The target is a phage head morphogenesis domain-containing protein, possibly just one domain of it, and the binder was a nanobody of 122 residues.

Target sequence: MAKKEIDSASIHANRMAKLNSASSSYGCRTLFMHLSALRPDTRTSHAARHGKLFTADQVREWYARDGNSEGCRCSLVEVLVDEQGVPLAPMLVERARQTFEKMKAKGLGDWTREL

Starting nanobody: QVQLQESGGGLVQAGGSLRLSCAASGNFFLPLEEGWYRQAPGKEREFVASINVFGDTKYADSVKGRFTISRDNAKNTVYLQMNSLKPEDTAVYYCAVLELLYGRGFRKKEYWGQGTQVTVSS

Modelled complex:
Amino acid sequence: MAKKEIDSASIHANRMAKLNSASSSYGCRTLFMHLSALRPDTRTSHAARHGKLFTADQVREWYARDGNSEGCRCSLVEVLVDEQGVPLAPMLVERARQTFEKMKAKGLGDWTREL
Amino acid sequence: QVQLQESGGGLVQAGGSLRLSCAASGNFFLPLEEGWYRQAPGKEREFVASINVFGDTKYADSVKGRFTISRDNAKNTVYLQMNSLKPEDTAVYYCAVLELLYGRGFRKKEYWGQGTQVTVSS
Repeated sequence: MAKKEIDSASIHANRMAKLNSASSSYGCRTLFMHLSALRPDTRTSHAARHGKLFTADQVREWYARDGNSEGCRCSLVEVLVDEQGVPLAPMLVERARQTFEKMKAKGLGDWTREL
Repeated sequence: QVQLQESGGGLVQAGGSLRLSCAASGNFFLPLEEGWYRQAPGKEREFVASINVFGDTKYADSVKGRFTISRDNAKNTVYLQMNSLKPEDTAVYYCAVLELLYGRGFRKKEYWGQGTQVTVSS
């Protein structure tokens, strides 16, 4: 069993499965929050997405271009939002934002200087 | 601080077309809605068009069928295609973004560009 060689492909397959989940449109919508690893070797374009919210179509389009799915260990979290796009439980987004600023302040990768 | 910069305004004859661009100088955390407003001399600023986070668009009745809003997320740029221009469309056009901020609690913040003049001659 080649567990290490399929980690990235397995992660991407799980991402796509989450995007295919039906969401209720009646009074409540769903966006997807991107969580990147925020390591010194994290690509700047992936770190820039940490804690940001996207539609399923936006996630599909992004991962379809520029090799963004290759070697990516980022995850998606479903976030329920109102009709304006405001998170119903904002604390998860706030925590992601706080983590981003903490890791950026460490200055340990190109993305911390480029963002 | 993200800043908005409009471009593409100018003088055009009635029936002509212009394309306005609004470029953001940085990244918004969560842009809930992005749009265009206009203000003619002696009048209050009025809504023209918007596109929300979900991609839904809205238009003022006076521009429906003639103007089209679109967004390029990769370039952080919003466009307003203006066709079949009329002298009544003469105004300063402003782009605006409504951002949801997370820092010390939940807040919304409006960003406005400096404006670009559109003049439609008869």

The site spanned the target's strand residues R29, L31, K52 to F54 and V81, its loop from D82 to P87, and helical positions including P90, V93, E94 and R97. Numbering is sequential along each chain, rather than by an antibody scheme, and residues belong to the binder unless assigned to the target.

Every structure and every effect on binding described here was predicted by computer, not measured. Each trial mutated the best design so far, the incumbent, and was compared with it.

## Trial 1: F29Q, L32F, K108T

In CDR1, F29 lay against target G51, V93 and R97, and L32 against target G85 and V86. In CDR3, K108 hydrogen-bonded to target Q84. The triple mutant ranked far worse, and the starting design stayed. No reliable binding pose emerged. Losing an aromatic ring or crowding the target loop could have been responsible, but the mutations could not be separated.

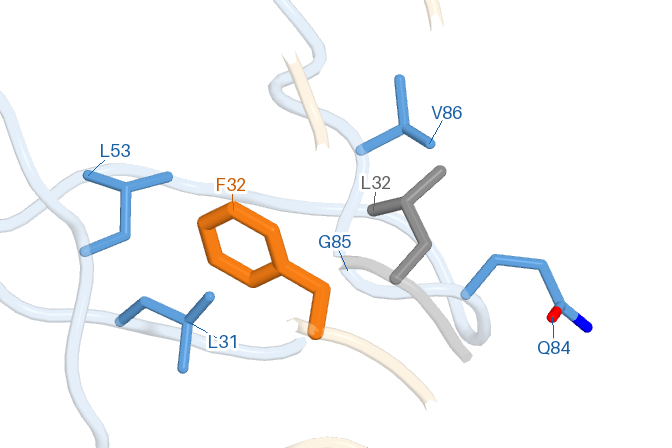
L32F near target G85 and V86, with the old side chain gray, the new one orange and target residues blue. Dashes in these pictures mark polar contacts in a single prediction; some don't hold up in repeat predictions, and the text doesn't count them.

## Trial 2: L100M, K108R

Both mutations lay in CDR3, where L100 touched target V86 and K108 bonded to target Q84. The pair underperformed in silico and was dropped. Neither new side chain held a steady contact, and L32 lost target G85, suggesting a looser fit on that loop despite small gains elsewhere.

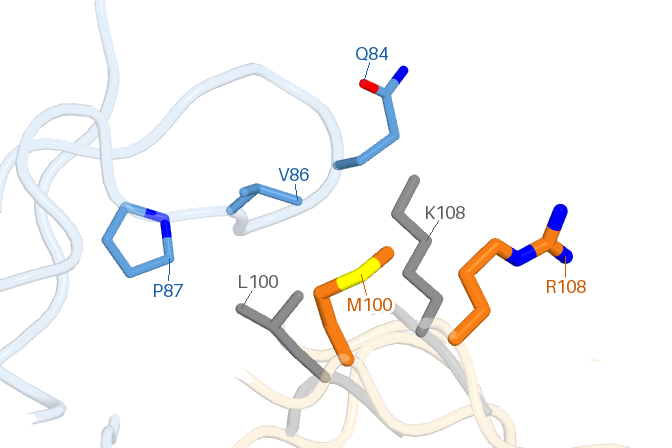
L100M and K108R beside target Q84, V86 and P87.

## Trial 3: E34M, D56E

E34 in CDR1 had no lasting target contact, while D56 in CDR2 formed a salt bridge with target R29. This design ranked better and became the incumbent. M34 also stayed off the target, and E56 kept the bridge. V53 gained target L31, and framework N73 gained target F54 and a hydrogen bond to the target L53 backbone. Glutamate's extra reach may have eased the fit, though E34M could have acted indirectly.

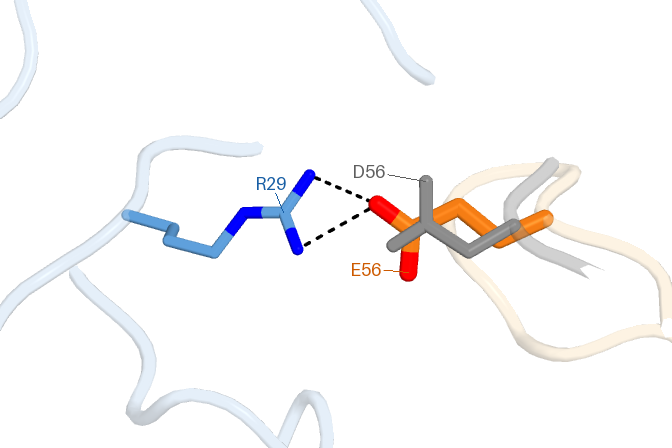
D56E beside target R29.

## Trial 4: N27D, L30S, E56Y

In CDR1, N27 grazed target R97 and E101, and L30 rested on target L53 and P87. E56 paired with target R29. The combination was predicted to be deleterious and was not kept. In a shifted pose, D27 made no steady contact, S30 hydrogen-bonded to the target L53 backbone, and Y56 to target R29. These bonds apparently did not repay the lost salt bridge and hydrophobic packing.

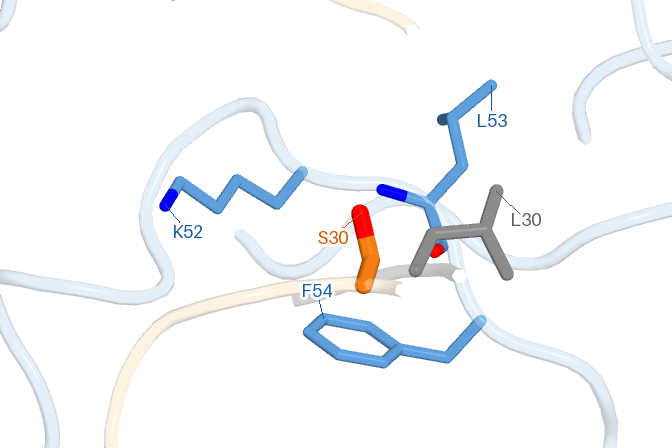
L30S near target K52, L53 and F54, with the old binder laid onto the new pose.

## Trial 5: Y102F, F106Y

These CDR3 mutations removed one hydroxyl and added another. Y102 had touched target P90 and E94, and F106 target V86 and P90. The predicted effect was neutral, so the incumbent stayed. Both rings still met target P90, F102 traded target E94 for V93, and Y106 lost target V86. Neither hydroxyl seemed decisive, unless their effects cancelled.

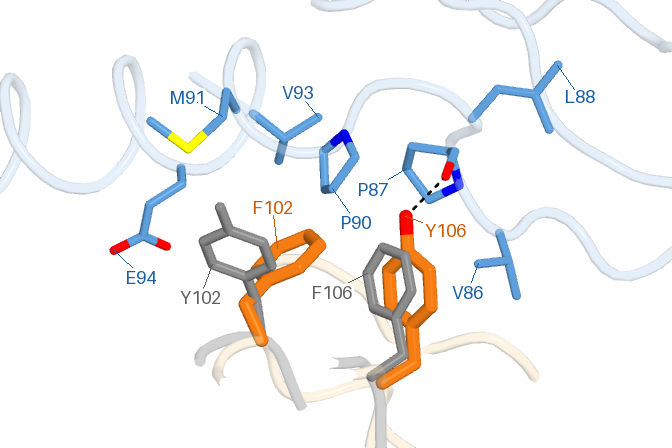
Y102F and F106Y near target V86, P90, V93 and E94.

## Trial 6: F54V, E56F

F54 in CDR2 nestled among target R29, L31, V81, E83 and G85, beside the E56 bridge to target R29. The variant ranked far worse and was discarded. The pose moved, V54 reached only target R29, and F56 held nothing steadily. Valine was probably too small for this patch, and phenylalanine could not supply the missing charge.

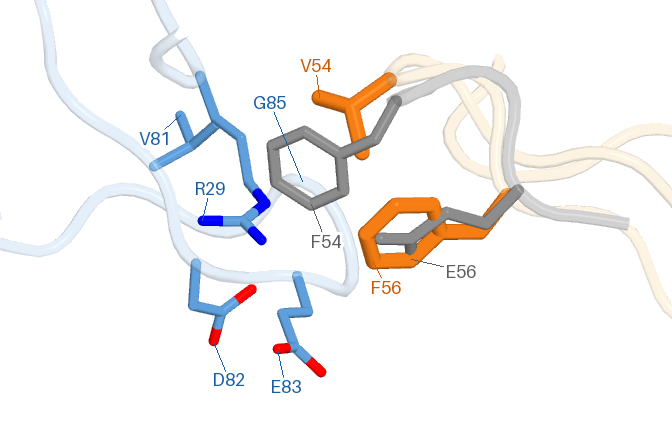
F54V and E56F near target R29, V81 and E83, with the old binder superposed on the new pose.

## Trial 7: E56L, Y102H

E56 bridged to target R29, and Y102 lay on target P90 and E94. The incumbent outperformed this mutant in silico and stayed. The binder shifted, leaving L56 just brushing target R29 and H102 against target R97. Losing the charge pair was a plausible cause, as was the smaller, more polar ring.

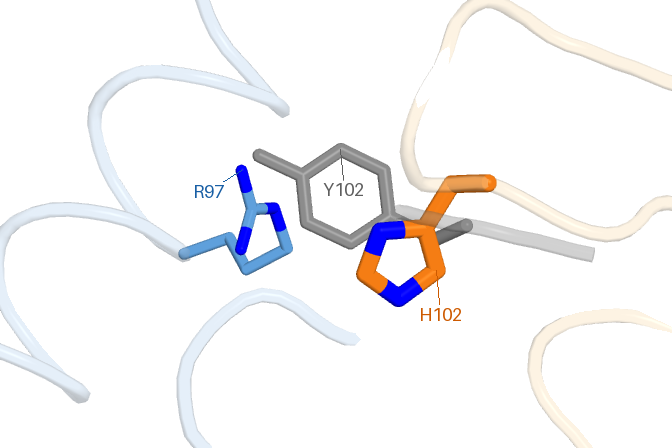
Y102H near target R97, with the old binder laid onto the new pose.

## Trial 8: L32V, F54H

L32 covered target G85 and V86, while F54 occupied the patch around target L31 and V81. The design fell far behind in the ranking and was set aside. It could not be placed reliably on the target, perhaps because both replacements offered less hydrophobic surface.

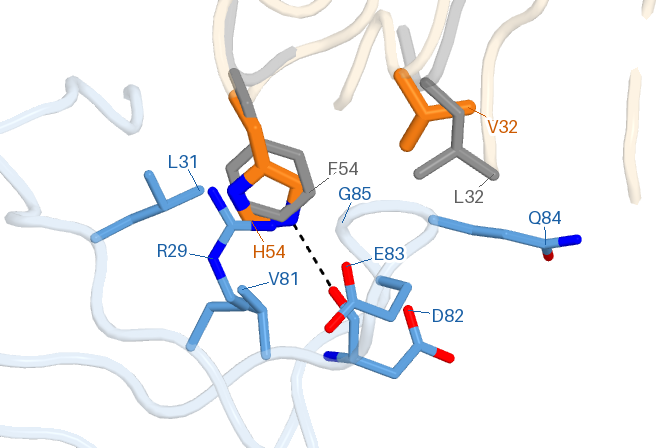
F54H and L32V near target R29, L31, V81 and G85.

## Trial 9: N27S, L100R

N27 skimmed target R97 and E101, and L100 leaned on target V86. Together the mutations ranked worse, leaving the incumbent in place. S27 had no stable contact, but R100 still reached target V86. A flexible, charged chain may be a poorer partner for valine than leucine is.

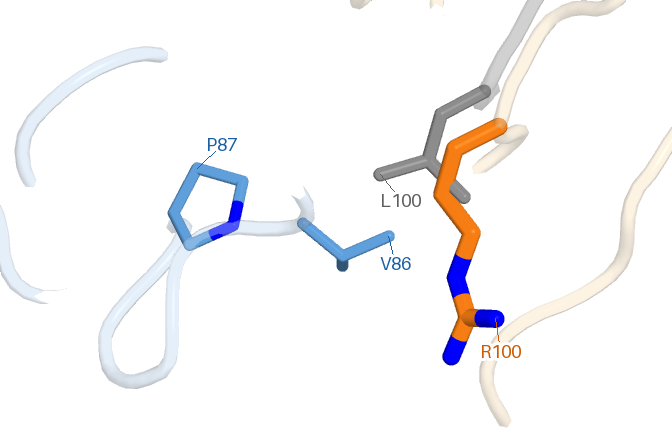
L100R beside target V86 and P87.

## Trial 10: F29I, L100K

F29 sat on target V93 and E94, and L100 on target V86. This pair was predicted to be deleterious and was rejected. K100 retained its partner, whereas I29 lost steady contact. Isoleucine may have lacked the reach to meet the helix, and lysine brought charge to a nonpolar spot.

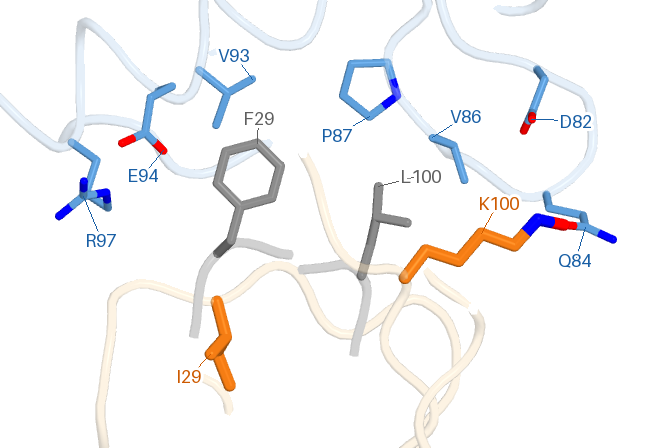
L100K and F29I near target V86, V93 and E94.

## Trial 11: N27V, F29V

N27 lightly touched target R97 and E101, while F29 pressed on target V93 and E94. The double mutant underperformed in silico and went no further. V27 had no lasting partner, V29 only skimmed target L53 and V93, and Y102 lost target E94. The helix seemed to need a larger side chain at 29.

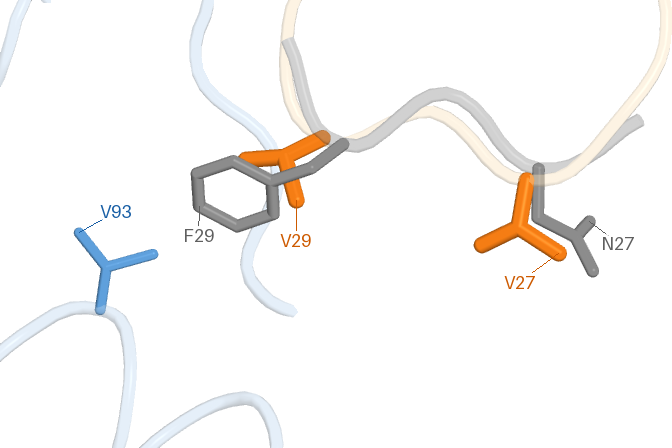
F29V and N27V near target V93, with the old binder superposed on the new pose.

## Trial 12: F28L, V53S, F106V

One residue shrank in each CDR. F28 had no steady contact, V53 touched target L31, and F106 covered target V86 and P90. The result outperformed the incumbent in silico and replaced it. All three new residues made only glancing contacts, but Y102 gained target M91, and framework N73 and A74 gained target K52 and A48, respectively. Less bulk may have let neighbouring residues settle closer, though no single mutation could be credited.

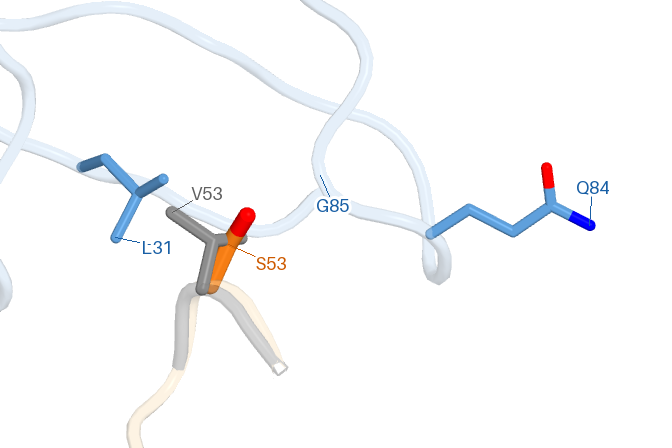
V53S near target L31, Q84 and G85.

## Trial 13: E99D, K108T

In CDR3, E99 had no stable target partner, and K108 hydrogen-bonded to target Q84. The pair was predicted to be beneficial and was carried forward. Neither new residue held the target, but V106 gained target V86, which hinted at an indirect adjustment of CDR3. The lysine's bond was dispensable here, suggesting that the CDR1 mutations drove the loss in trial 1.

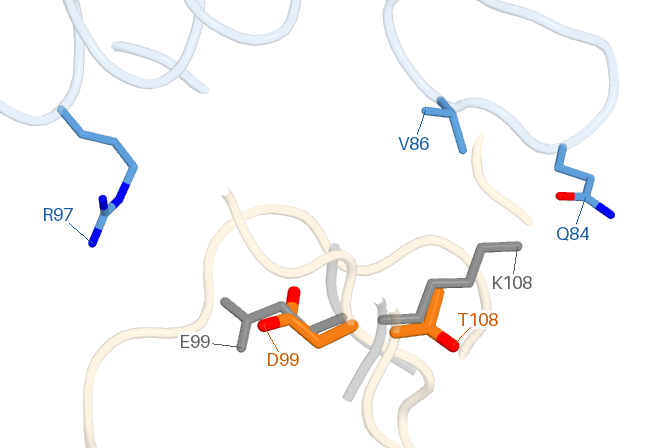
K108T and E99D near target Q84, V86 and R97.

## Trial 14: L32S, S53T

L32 rested on target G85 and V86, and S53 brushed target L31, T55, Q84 and G85. This variant ranked far worse and was abandoned. T53 kept the same light contacts, but S32 merely grazed target Q84, and V106 lost target V86. Removing leucine's hydrophobic cover from the loop was the likelier cause.

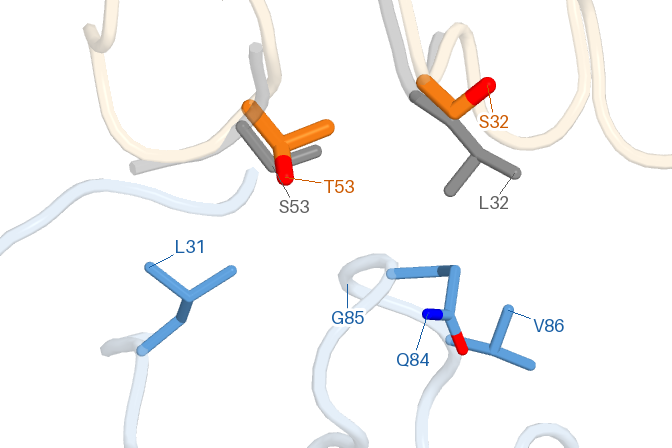
S53T and L32S near target L31, Q84, G85 and V86.

## Trial 15: F54L, L100T

F54 spanned target R29, L31, V81, E83 and G85, and L100 met target V86. The mutations were predicted to be strongly deleterious, so the incumbent remained. In an altered pose, L54 kept only target R29 and L31, and T100 lost contact. Hydrophobicity alone seemed insufficient at 54 without the ring's breadth, although L100T may have shared the cost.

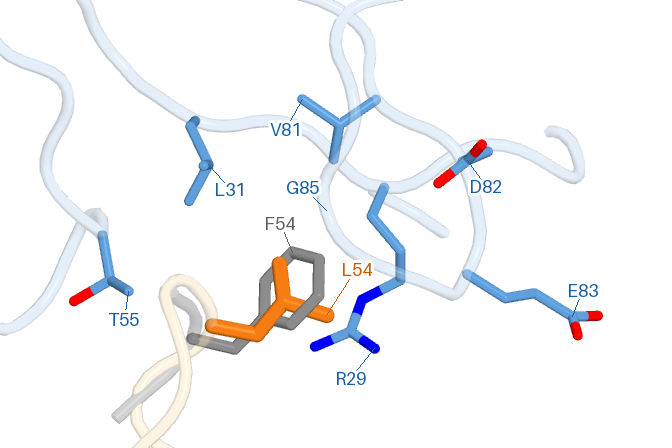
F54L among target R29, L31, V81, E83 and G85.

## Trial 16: S53A, L100R

S53 lay lightly on target L31, T55, Q84 and G85, and L100 on target V86. The design ranked worse and was not adopted. Both replacements kept those partners, but V106 lost target V86 while F29 and F54 gained contacts. These changes did not clearly explain the result, although L100R was shared with trial 9 and was the stronger suspect.

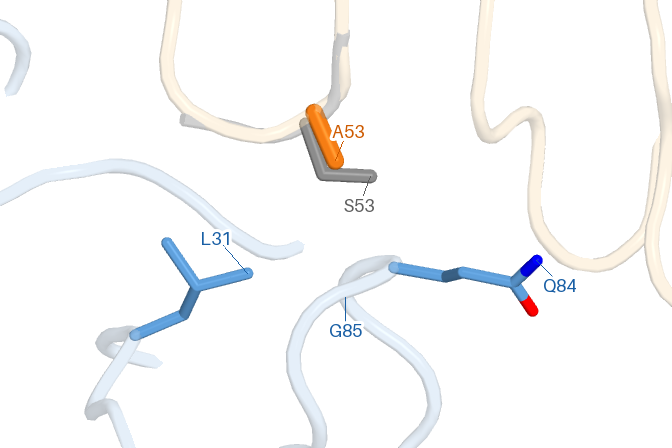
S53A near target L31, Q84 and G85.

## Trial 17: L28Y, F54D

L28 only brushed target R97, whereas F54 filled the patch around target L31 and V81. The mutant underperformed badly in silico and was discarded. No dependable pose was found. Aspartate probably suited neither those nonpolar neighbours nor the acidic target E83.

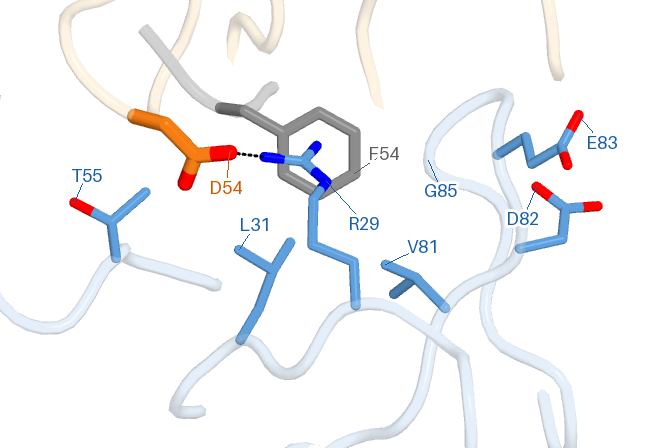
F54D among target R29, L31, V81 and E83.

## The resulting design

The overall best came from trial 13 and carried F28L, E34M, V53S, D56E, E99D, F106V and K108T. It ranked far better than the start, with a confidently predicted interface.

Final nanobody: QVQLQESGGGLVQAGGSLRLSCAASGNLFLPLEMGWYRQAPGKEREFVASINSFGETKYADSVKGRFTISRDNAKNTVYLQMNSLKPEDTAVYYCAVLDLLYGRGVRTKEYWGQGTQVTVSS

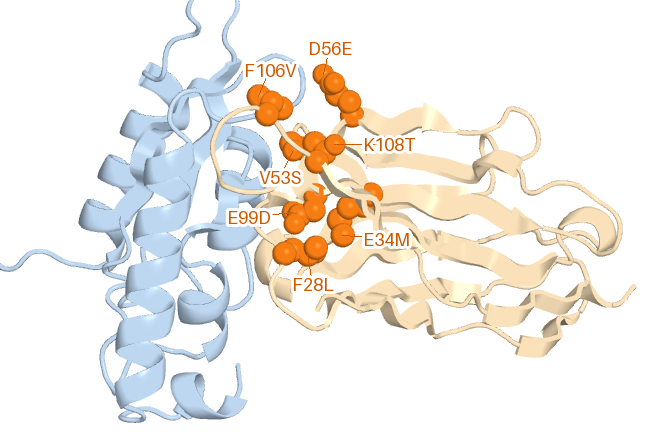
The final complex, with the target pale blue, the binder pale orange and side chains differing from the start as orange spheres.

## What this target wants

Because mutations always came in groups, each positional preference is an inference. The predictions most strongly favored phenylalanine at 54, against target R29, L31, V81, E83 and G85, and leucine at 32, over target G85 and V86. Every design that replaced either ranked far worse.

They also favored F29 on the helix at target V93, L100 on target V86, and an acidic residue at 56 facing target R29. L30 and framework N73 and A74 supported the interface along the target's K52 to F54 strand. Tyrosine or phenylalanine served at 102 near target P90, and small residues were accommodated at 53, 106 and 108.

The predictions argued against shrinking F29 or F54, resizing L32, putting polar or charged residues at 32, 54 or 100, and giving up the negative charge at 56.